Side chains at the interface of a minibinder and ribosome-binding factor A

The surface that this binder covers is a patchwork of helices, short stretches of strand and proline-containing loops, with leucines and aromatic rings lying among polar and charged groups. It belongs to a target listed as ribosome-binding factor A from Alphaproteobacteria, and the sequence may represent a single domain.

Target sequence: MNKIIMSELLYQVRVDVIEEVASEVRKRNYKKLNKKISSILEEVKADLVCQYDAFKNFVLECEEQNEVNNPLYKWTKDTIENNLKKQKYLRSFTVYVEGEQLYEKKIADFLEHEIKNLNERKIIKINKYNSDPKNNPQPPKKYF

The binder is a helical miniprotein of 84 residues.

Starting sequence: SGLTPEEEEIVADLEKKYGDALRAITFEYVQPIMENRDLGEDYRKLVRIRKRTAGQPVDPATRALIDRLIALLTAHLVLWSELN

Predicted structure:
Amino acid sequence: MNKIIMSELLYQVRVDVIEEVASEVRKRNYKKLNKKISSILEEVKADLVCQYDAFKNFVLECEEQNEVNNPLYKWTKDTIENNLKKQKYLRSFTVYVEGEQLYEKKIADFLEHEIKNLNERKIIKINKYNSDPKNNPQPPKKYF
Amino acid sequence: SGLTPEEEEIVADLEKKYGDALRAITFEYVQPIMENRDLGEDYRKLVRIRKRTAGQPVDPATRALIDRLIALLTAHLVLWSELN
Repeated sequence: MNKIIMSELLYQVRVDVIEEVASEVRKRNYKKLNKKISSILEEVKADLVCQYDAFKNFVLECEEQNEVNNPLYKWTKDTIENNLKKQKYLRSFTVYVEGEQLYEKKIADFLEHEIKNLNERKIIKINKYNSDPKNNPQPPKKYF
Repeated sequence: SGLTPEEEEIVADLEKKYGDALRAITFEYVQPIMENRDLGEDYRKLVRIRKRTAGQPVDPATRALIDRLIALLTAHLVLWSELN
């Protein structure tokens, strides 16, 4: 077993864009964002997924499954119904790799490096996250 | 099922550990998961199984269970970075 590879599987890259291109990026039309980003994403079989859309789908799935009493549902529902937070997440995107939100460090490093090197003004924030619970703050008490 | 016996045991153990949270209606089940430092290791076990079995005939109910467990653990692994 390759222990080092498994311990690094919890990475995620997020990209915030200017409002003017967010609608097209949500439709997976990347031309107005940057002409080279499609080839970077295709290199690792990746897509940009709008965080608001992902949150809305999660809320709808919870309601369909009658899982509406847990804090994760309640936080997400409150978030998409808060107008200021909604606007933030409409222009915020997670890179999914082969349909997964979390992937190995090497892939996250590649995405972060290549997207930063585009020097695209329409991309206002690029962050790589280590989602390992050992490296993350605890949830706020109000969600318990 | 399309899984090795070791993989079947892993999936069964994780369904037992997280099954009530998949169906969670109460705060009592969700809070222990969010505080569980083993979430990352459990996620990695499931993703390894899903990748090894990609393109192979796996029992549809078993594949659906693995997918739901991964989705649950993914949401909890990334949840709190979104609260900032």

All structures and effects described here are expectations from a structure prediction model, not measurements, and real binding may differ. Each mutant is made from the best design so far, the incumbent, and compared with it. Substitutions are always in the binder.

The first mutant has lysine in place of Leu22, in helix 1, and glutamine in place of Ile25, in the following loop. The model predicts unaltered binding. Leu22 only grazes target Glu67, and lysine finds no lasting partner, while glutamine loosens the contact that Ile25 makes with target Asn69. Neither contact seems to contribute much, and the starting design remains the incumbent.

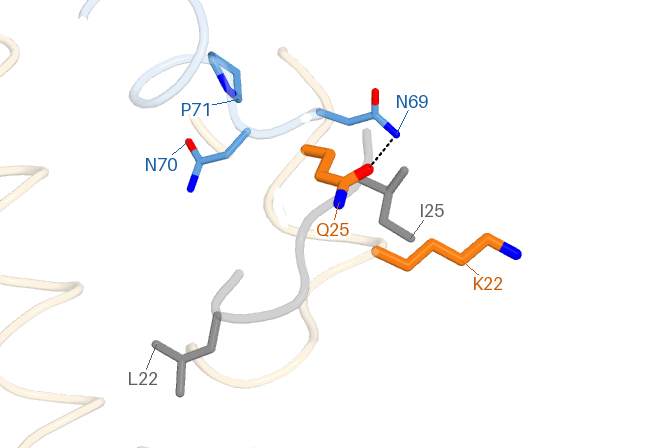
Gln25 and Lys22 are shown with target Asn69, Asn70 and Pro71, the old binder overlaid on the new pose, with old side chains gray, new ones orange and target residues blue. In every panel, a dashed line is a polar contact in that particular model; only those that persist from model to model count as bonds in the text.

Swapped into the incumbent, alanine in place of Arg44, in helix 3, is not expected to alter binding. Arginine hydrogen-bonds to the backbone of target Met6 and lies against Met6, Ser7 and Leu9, whereas alanine touches only Met6. Binder Arg48 picks up target Ile4, which may offset the loss.

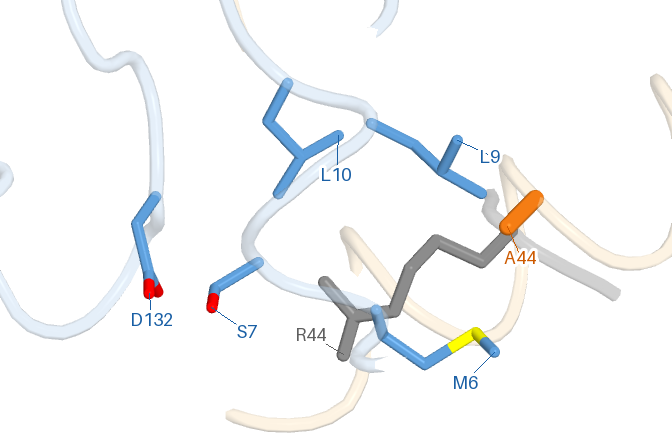
Alanine replaces Arg44 near target Met6, Ser7, Leu9 and Leu10.

Introducing glycine in place of Val30, in helix 2, leaves predicted affinity unchanged. Valine rests on target Pro71, and glycine has no side chain to do so. New contacts elsewhere, including binder Ala24 with target Glu67, may compensate.

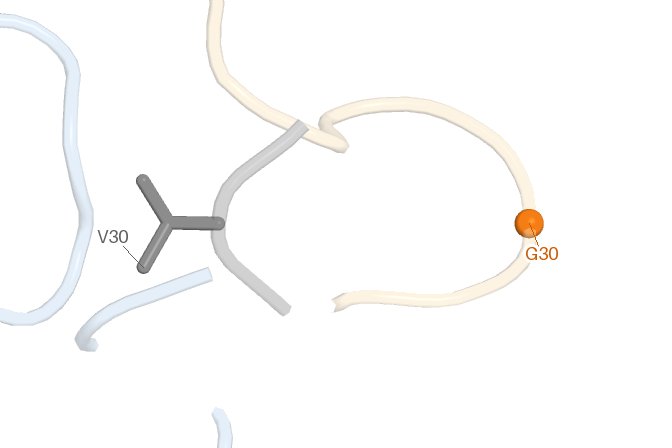
Glycine replaces Val30, with the old binder overlaid on the new pose and no target residue near enough to draw.

With valine in place of Phe27, aspartate in place of Val47 and isoleucine in place of Leu83, in helices 2, 3 and 4 respectively, modelled binding is about the same. Val27 largely gives up the ring's contacts with target Pro71 and Phe144, and Asp47 loses target Leu9. Ile83 keeps target Trp75 and exchanges Tyr143 for Pro139. The contacts do not explain why these losses are tolerated.

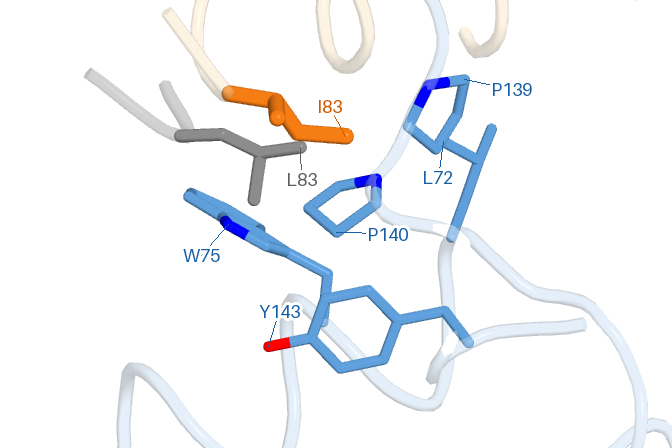
Isoleucine replaces Leu83 near target Trp75, Pro139 and Tyr143.

The computed verdict on tryptophan in place of Gln31, in helix 2, is that binding holds steady. Glutamine lies against target Phe144, but tryptophan settles on nothing. Placing one aromatic ring near another does not ensure that they meet.

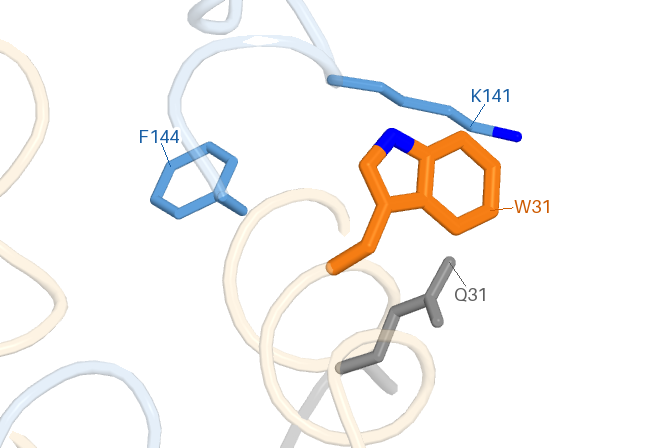
Tryptophan replaces Gln31, with target Lys141 and Phe144 drawn.

Introducing proline in place of Glu35, in helix 2, and glutamate in place of Arg44 is expected to leave binding intact. Position 35 only skims the target before and after. Glu44 keeps target Leu9 and hydrogen-bonds to the backbone of target Glu8 instead of Met6. Elsewhere, binder Glu41 gains a salt bridge to target Lys134, while binder Phe27 leaves target Phe144, so gains and losses may cancel.

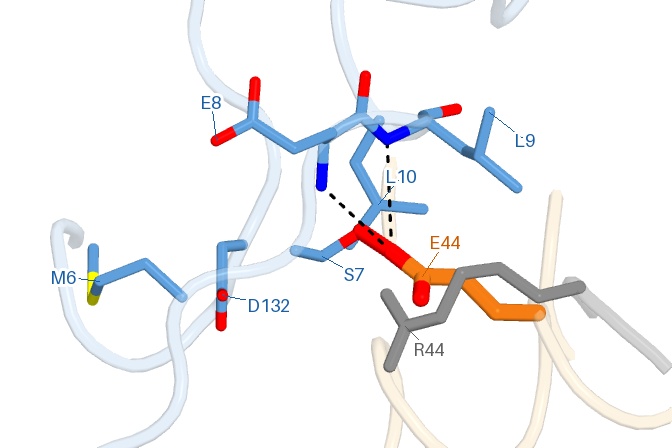
Glutamate replaces Arg44 near target Met6, Glu8 and Leu9.

For alanine in place of Arg68, arginine in place of Trp80 and phenylalanine in place of Glu82, all in helix 4, the model predicts unaltered binding. The salt bridges from Arg68 to target Glu67 and from Glu82 to target Arg14 disappear. In exchange, Arg80 hydrogen-bonds to the target backbone at Asn136 and Pro137, and Phe82 sits against target Arg14, Gln51, Phe55 and Tyr89. The trade appears even, though the individual effects cannot be separated.

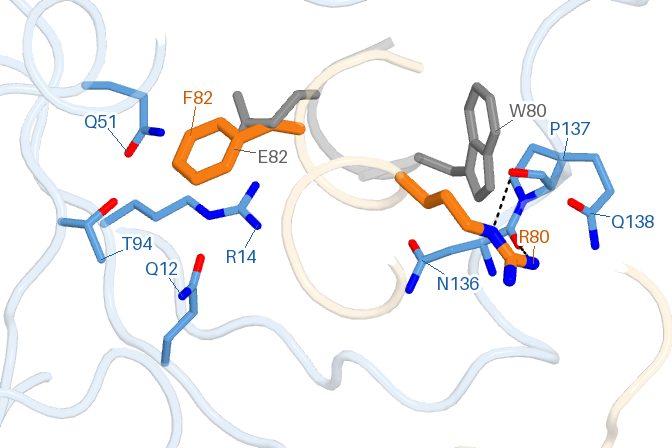
Phe82 and Arg80 replace glutamate and tryptophan near target Arg14, Gln51, Asn136 and Pro137.

Swapped in together, tryptophan in place of Phe27 and tyrosine in place of Arg37, in the loop after helix 2, do not alter modelled binding. The larger ring at 27 keeps target Phe144 and shifts from Pro71 to Pro139. Tyr37 loses arginine's hydrogen bond to the backbone of target Pro133 and makes no stable replacement.

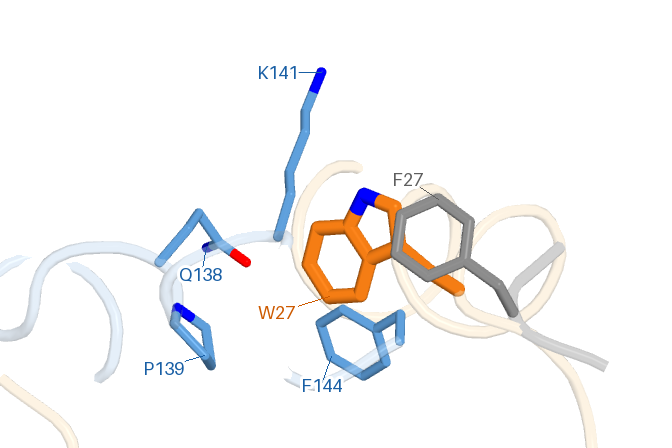
Tryptophan replaces Phe27 near target Pro139 and Phe144, with the old binder overlaid on the new pose.

Introducing tyrosine in place of Gln31, methionine in place of Gly40 and tryptophan in place of Arg44 leaves predicted affinity unchanged. Tyr31 moves from target Phe144 to Gln138. In helix 3, Met40 reaches target Leu9, Leu10, Asp132 and Pro133, where glycine made almost no contact, while Trp44 trades arginine's partners for target Leu10. Extra hydrophobic bulk here is apparently not enough.

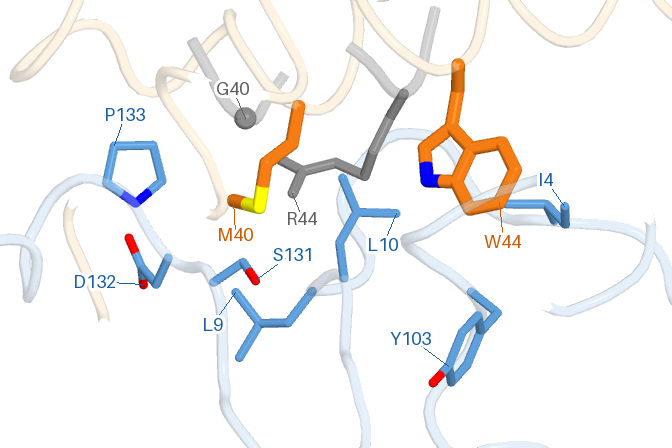
Trp44 and Met40 replace arginine and glycine near target Leu9, Leu10, Asp132 and Pro133.

With tyrosine in place of Arg37 alone, computed binding is unaltered. The hydrogen bond to target Pro133 again disappears, suggesting that it is dispensable in this setting. No substitution so far is carried forward.

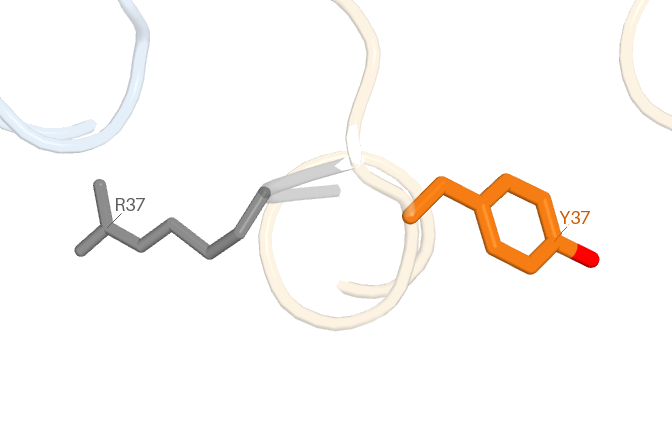
Tyrosine replaces Arg37, with the old binder overlaid on the new pose and no target residue within drawing range.

The computed verdict on glutamate in place of Arg68 and methionine in place of Val78, both in helix 4, is that binding worsens. In the incumbent, Arg68 pairs with target Glu67 and Val78 rests on target Leu102. The model cannot place this mutant reliably, so its contacts are unknown. Glutamate might repel target Glu67, which would fit the earlier tolerance of neutral alanine, or methionine might crowd target Leu102. Neither substitution is kept.

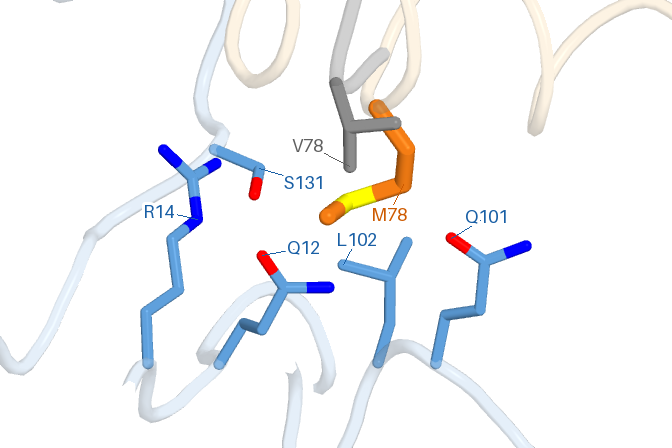
Methionine replaces Val78, with target Arg14, Gln101 and Leu102 drawn.

Introducing valine in place of Arg44 is predicted to raise binding, and this mutant becomes the incumbent. Valine gives up the backbone hydrogen bond but nestles against target Met6, Leu9 and Leu10 together. Alanine, glutamate and tryptophan each reach only part of that hydrophobic patch, so a compact, branched side chain probably fits it best. Elsewhere, binder Val78 gains target Gln101 and binder Asn84 gains target Trp75, while binder Glu82 loses its salt bridge to target Arg14.

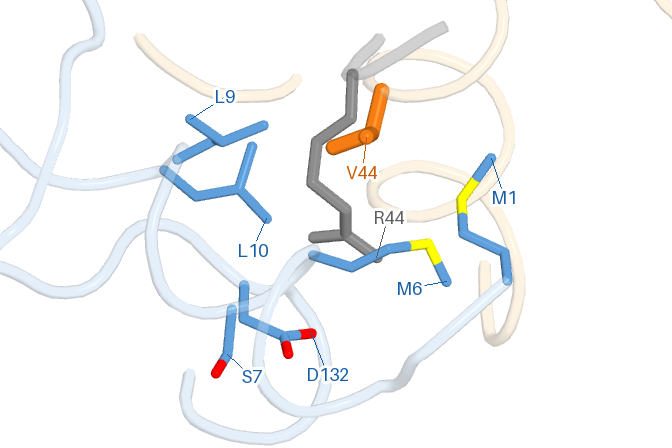
Valine replaces Arg44 near target Met6, Leu9 and Leu10.

For proline in place of both Ile25 and Phe27, with leucine in place of Arg48 in helix 3, the model predicts improved binding. Where Ile25 only brushes target Asn69, Pro25 lies against target Glu67 and Asn70, and its backbone hydrogen-bonds to that of Asn70. Pro27 leaves target Phe144 for Asn69 and Pro71. Leu48 meets target Met1 and Leu9, where arginine made only glancing contact. The prolines may stiffen the backbone in a shape that matches the target loop, and leucine suits its nonpolar neighbours, but no one substitution can take the credit. All three join Val44 in the incumbent.

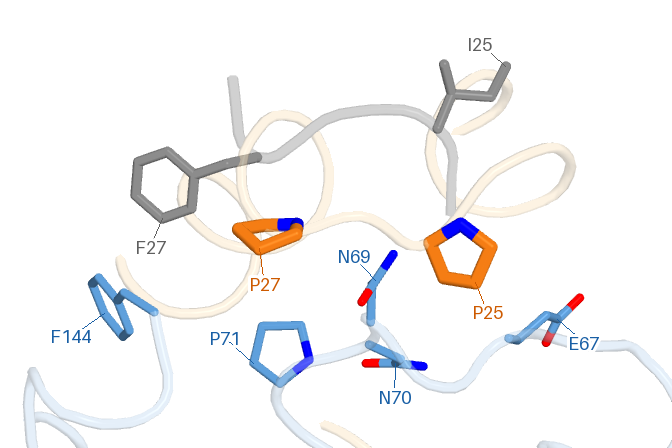
Prolines replace Ile25 and Phe27, with target Glu67, Asn69, Asn70, Pro71 and Phe144 drawn.

Swapped into this incumbent, leucine in place of Val30, tryptophan in place of loop residue Asp38 and threonine in place of Leu48 impair modelled binding. Leu30 still touches target Pro71, but Trp38 merely leans on target Lys134, with which aspartate forms a salt bridge, and Thr48 loses target Met1 and Leu9. Any of the three could be responsible, and none is kept.

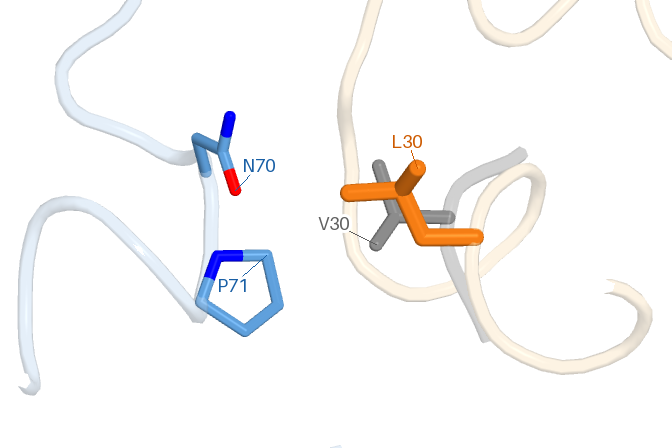
Leucine replaces Val30 near target Asn70 and Pro71.

Introducing tyrosine in place of Val30 decreases predicted affinity. Tyrosine keeps target Pro71 and adds a hydrogen bond to target Asn70. However, binder Pro25 loses its hold on Asn70, backbone hydrogen bond included, and binder Pro27 comes off Pro71. The large ring seems to displace its neighbours. A size limit would also fit the results with leucine and, on the starting design, glycine. Val30 stays.

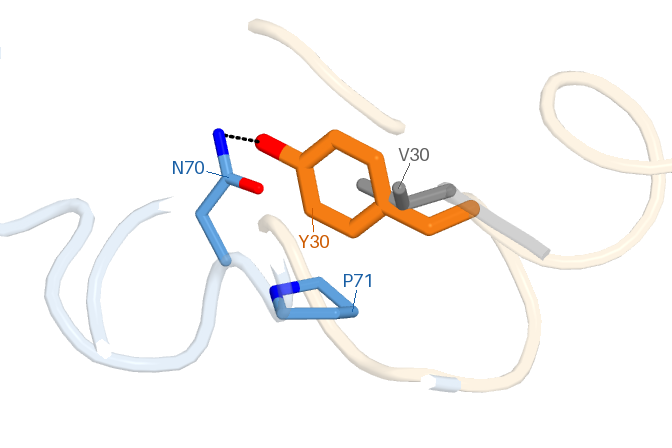
Tyrosine replaces Val30 near target Asn70 and Pro71.

With lysine in place of Ala75 and phenylalanine in place of Trp80, both in helix 4, computed binding is enhanced. Alanine scarcely reaches target Leu72, whereas lysine lies against target Phe58, presumably through its hydrocarbon stem. Phe80 keeps target Pro133 and Pro139 but releases Asn136, Pro137 and Gln138. Nearby, binder Leu79 moves from target Trp75 to Phe58, and binder Glu82 trades its salt bridge with target Arg14, regained in the Pro25 design, for a hydrogen bond to target Gln12 and contact with Phe55. The pair may seat the helix better, and both are carried forward.

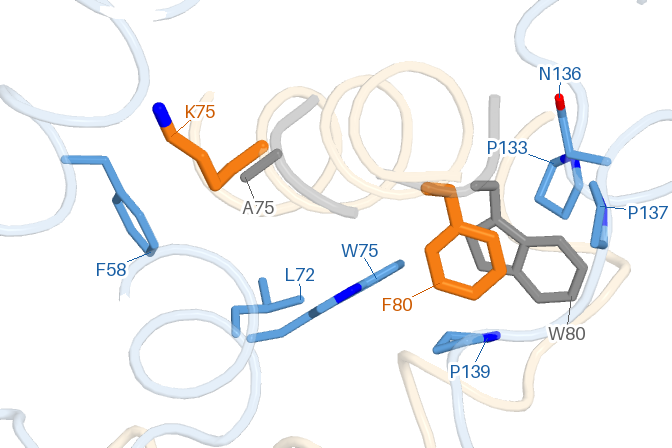
Phe80 and Lys75 replace tryptophan and alanine near target Phe58, Leu72, Pro133 and Pro139.

The computed verdict on serine in place of Asn84, at the binder's C terminus, is that binding holds steady. The shorter side chain keeps target Pro137 and loses Trp75, a contact that appears to matter little. Asn84 is retained.

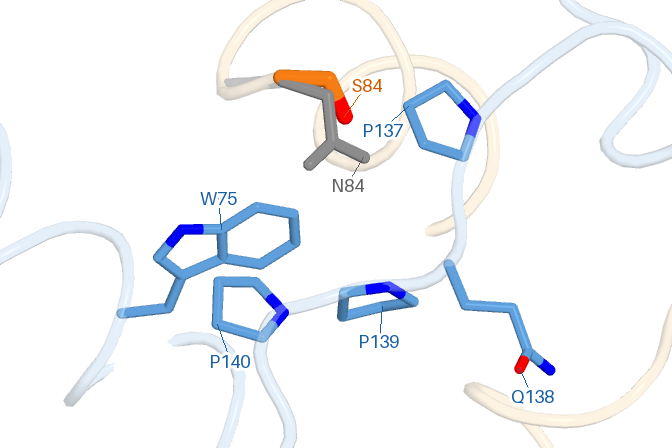
Serine replaces Asn84 near target Trp75 and Pro137.

The best design overall carries Pro25, Pro27, Val44, Leu48, Lys75 and Phe80. It is predicted to bind far better than the starting design, and its interface is modelled with confidence.

Final sequence: SGLTPEEEEIVADLEKKYGDALRAPTPEYVQPIMENRDLGEDYVKLVLIRKRTAGQPVDPATRALIDRLIALLTKHLVLFSELN

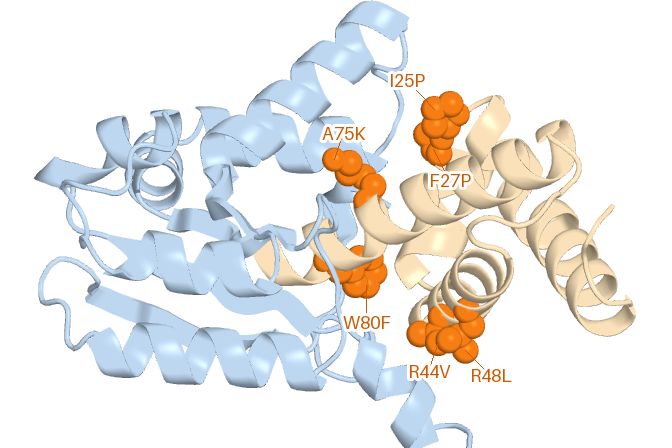
The whole final complex has the target in pale blue and the binder in pale orange, with side chains that differ from the start as orange spheres.

The predictions favor a binder whose helix 4 presents a broad nonpolar face: Leu77 and Val78 on target Leu102, Leu79 and Leu83 among the target's Phe55, Phe58 and Trp75, and Phe80 on target Pro133 and Pro139, favored together with Lys75 on target Phe58. Polar Ser81 and Glu82 on the same helix supply hydrogen bonds to the target's strands. In binder helix 3, the clearest single preference is a compact hydrophobic residue at 44, facing target Met6, Leu9 and Leu10. Leucine at binder position 48 and prolines at 25 and 27 are favored as a set, with a modest side chain such as valine at 30 against target Pro71.

The predictions disfavor tyrosine at binder position 30, the combination of Leu30, Trp38 and Thr48, and Glu68 together with Met78. They show no gain from large aromatic residues at binder positions 31, 37 or 44. On this surface they favor side chains that fit the local patch while leaving their neighbours well seated.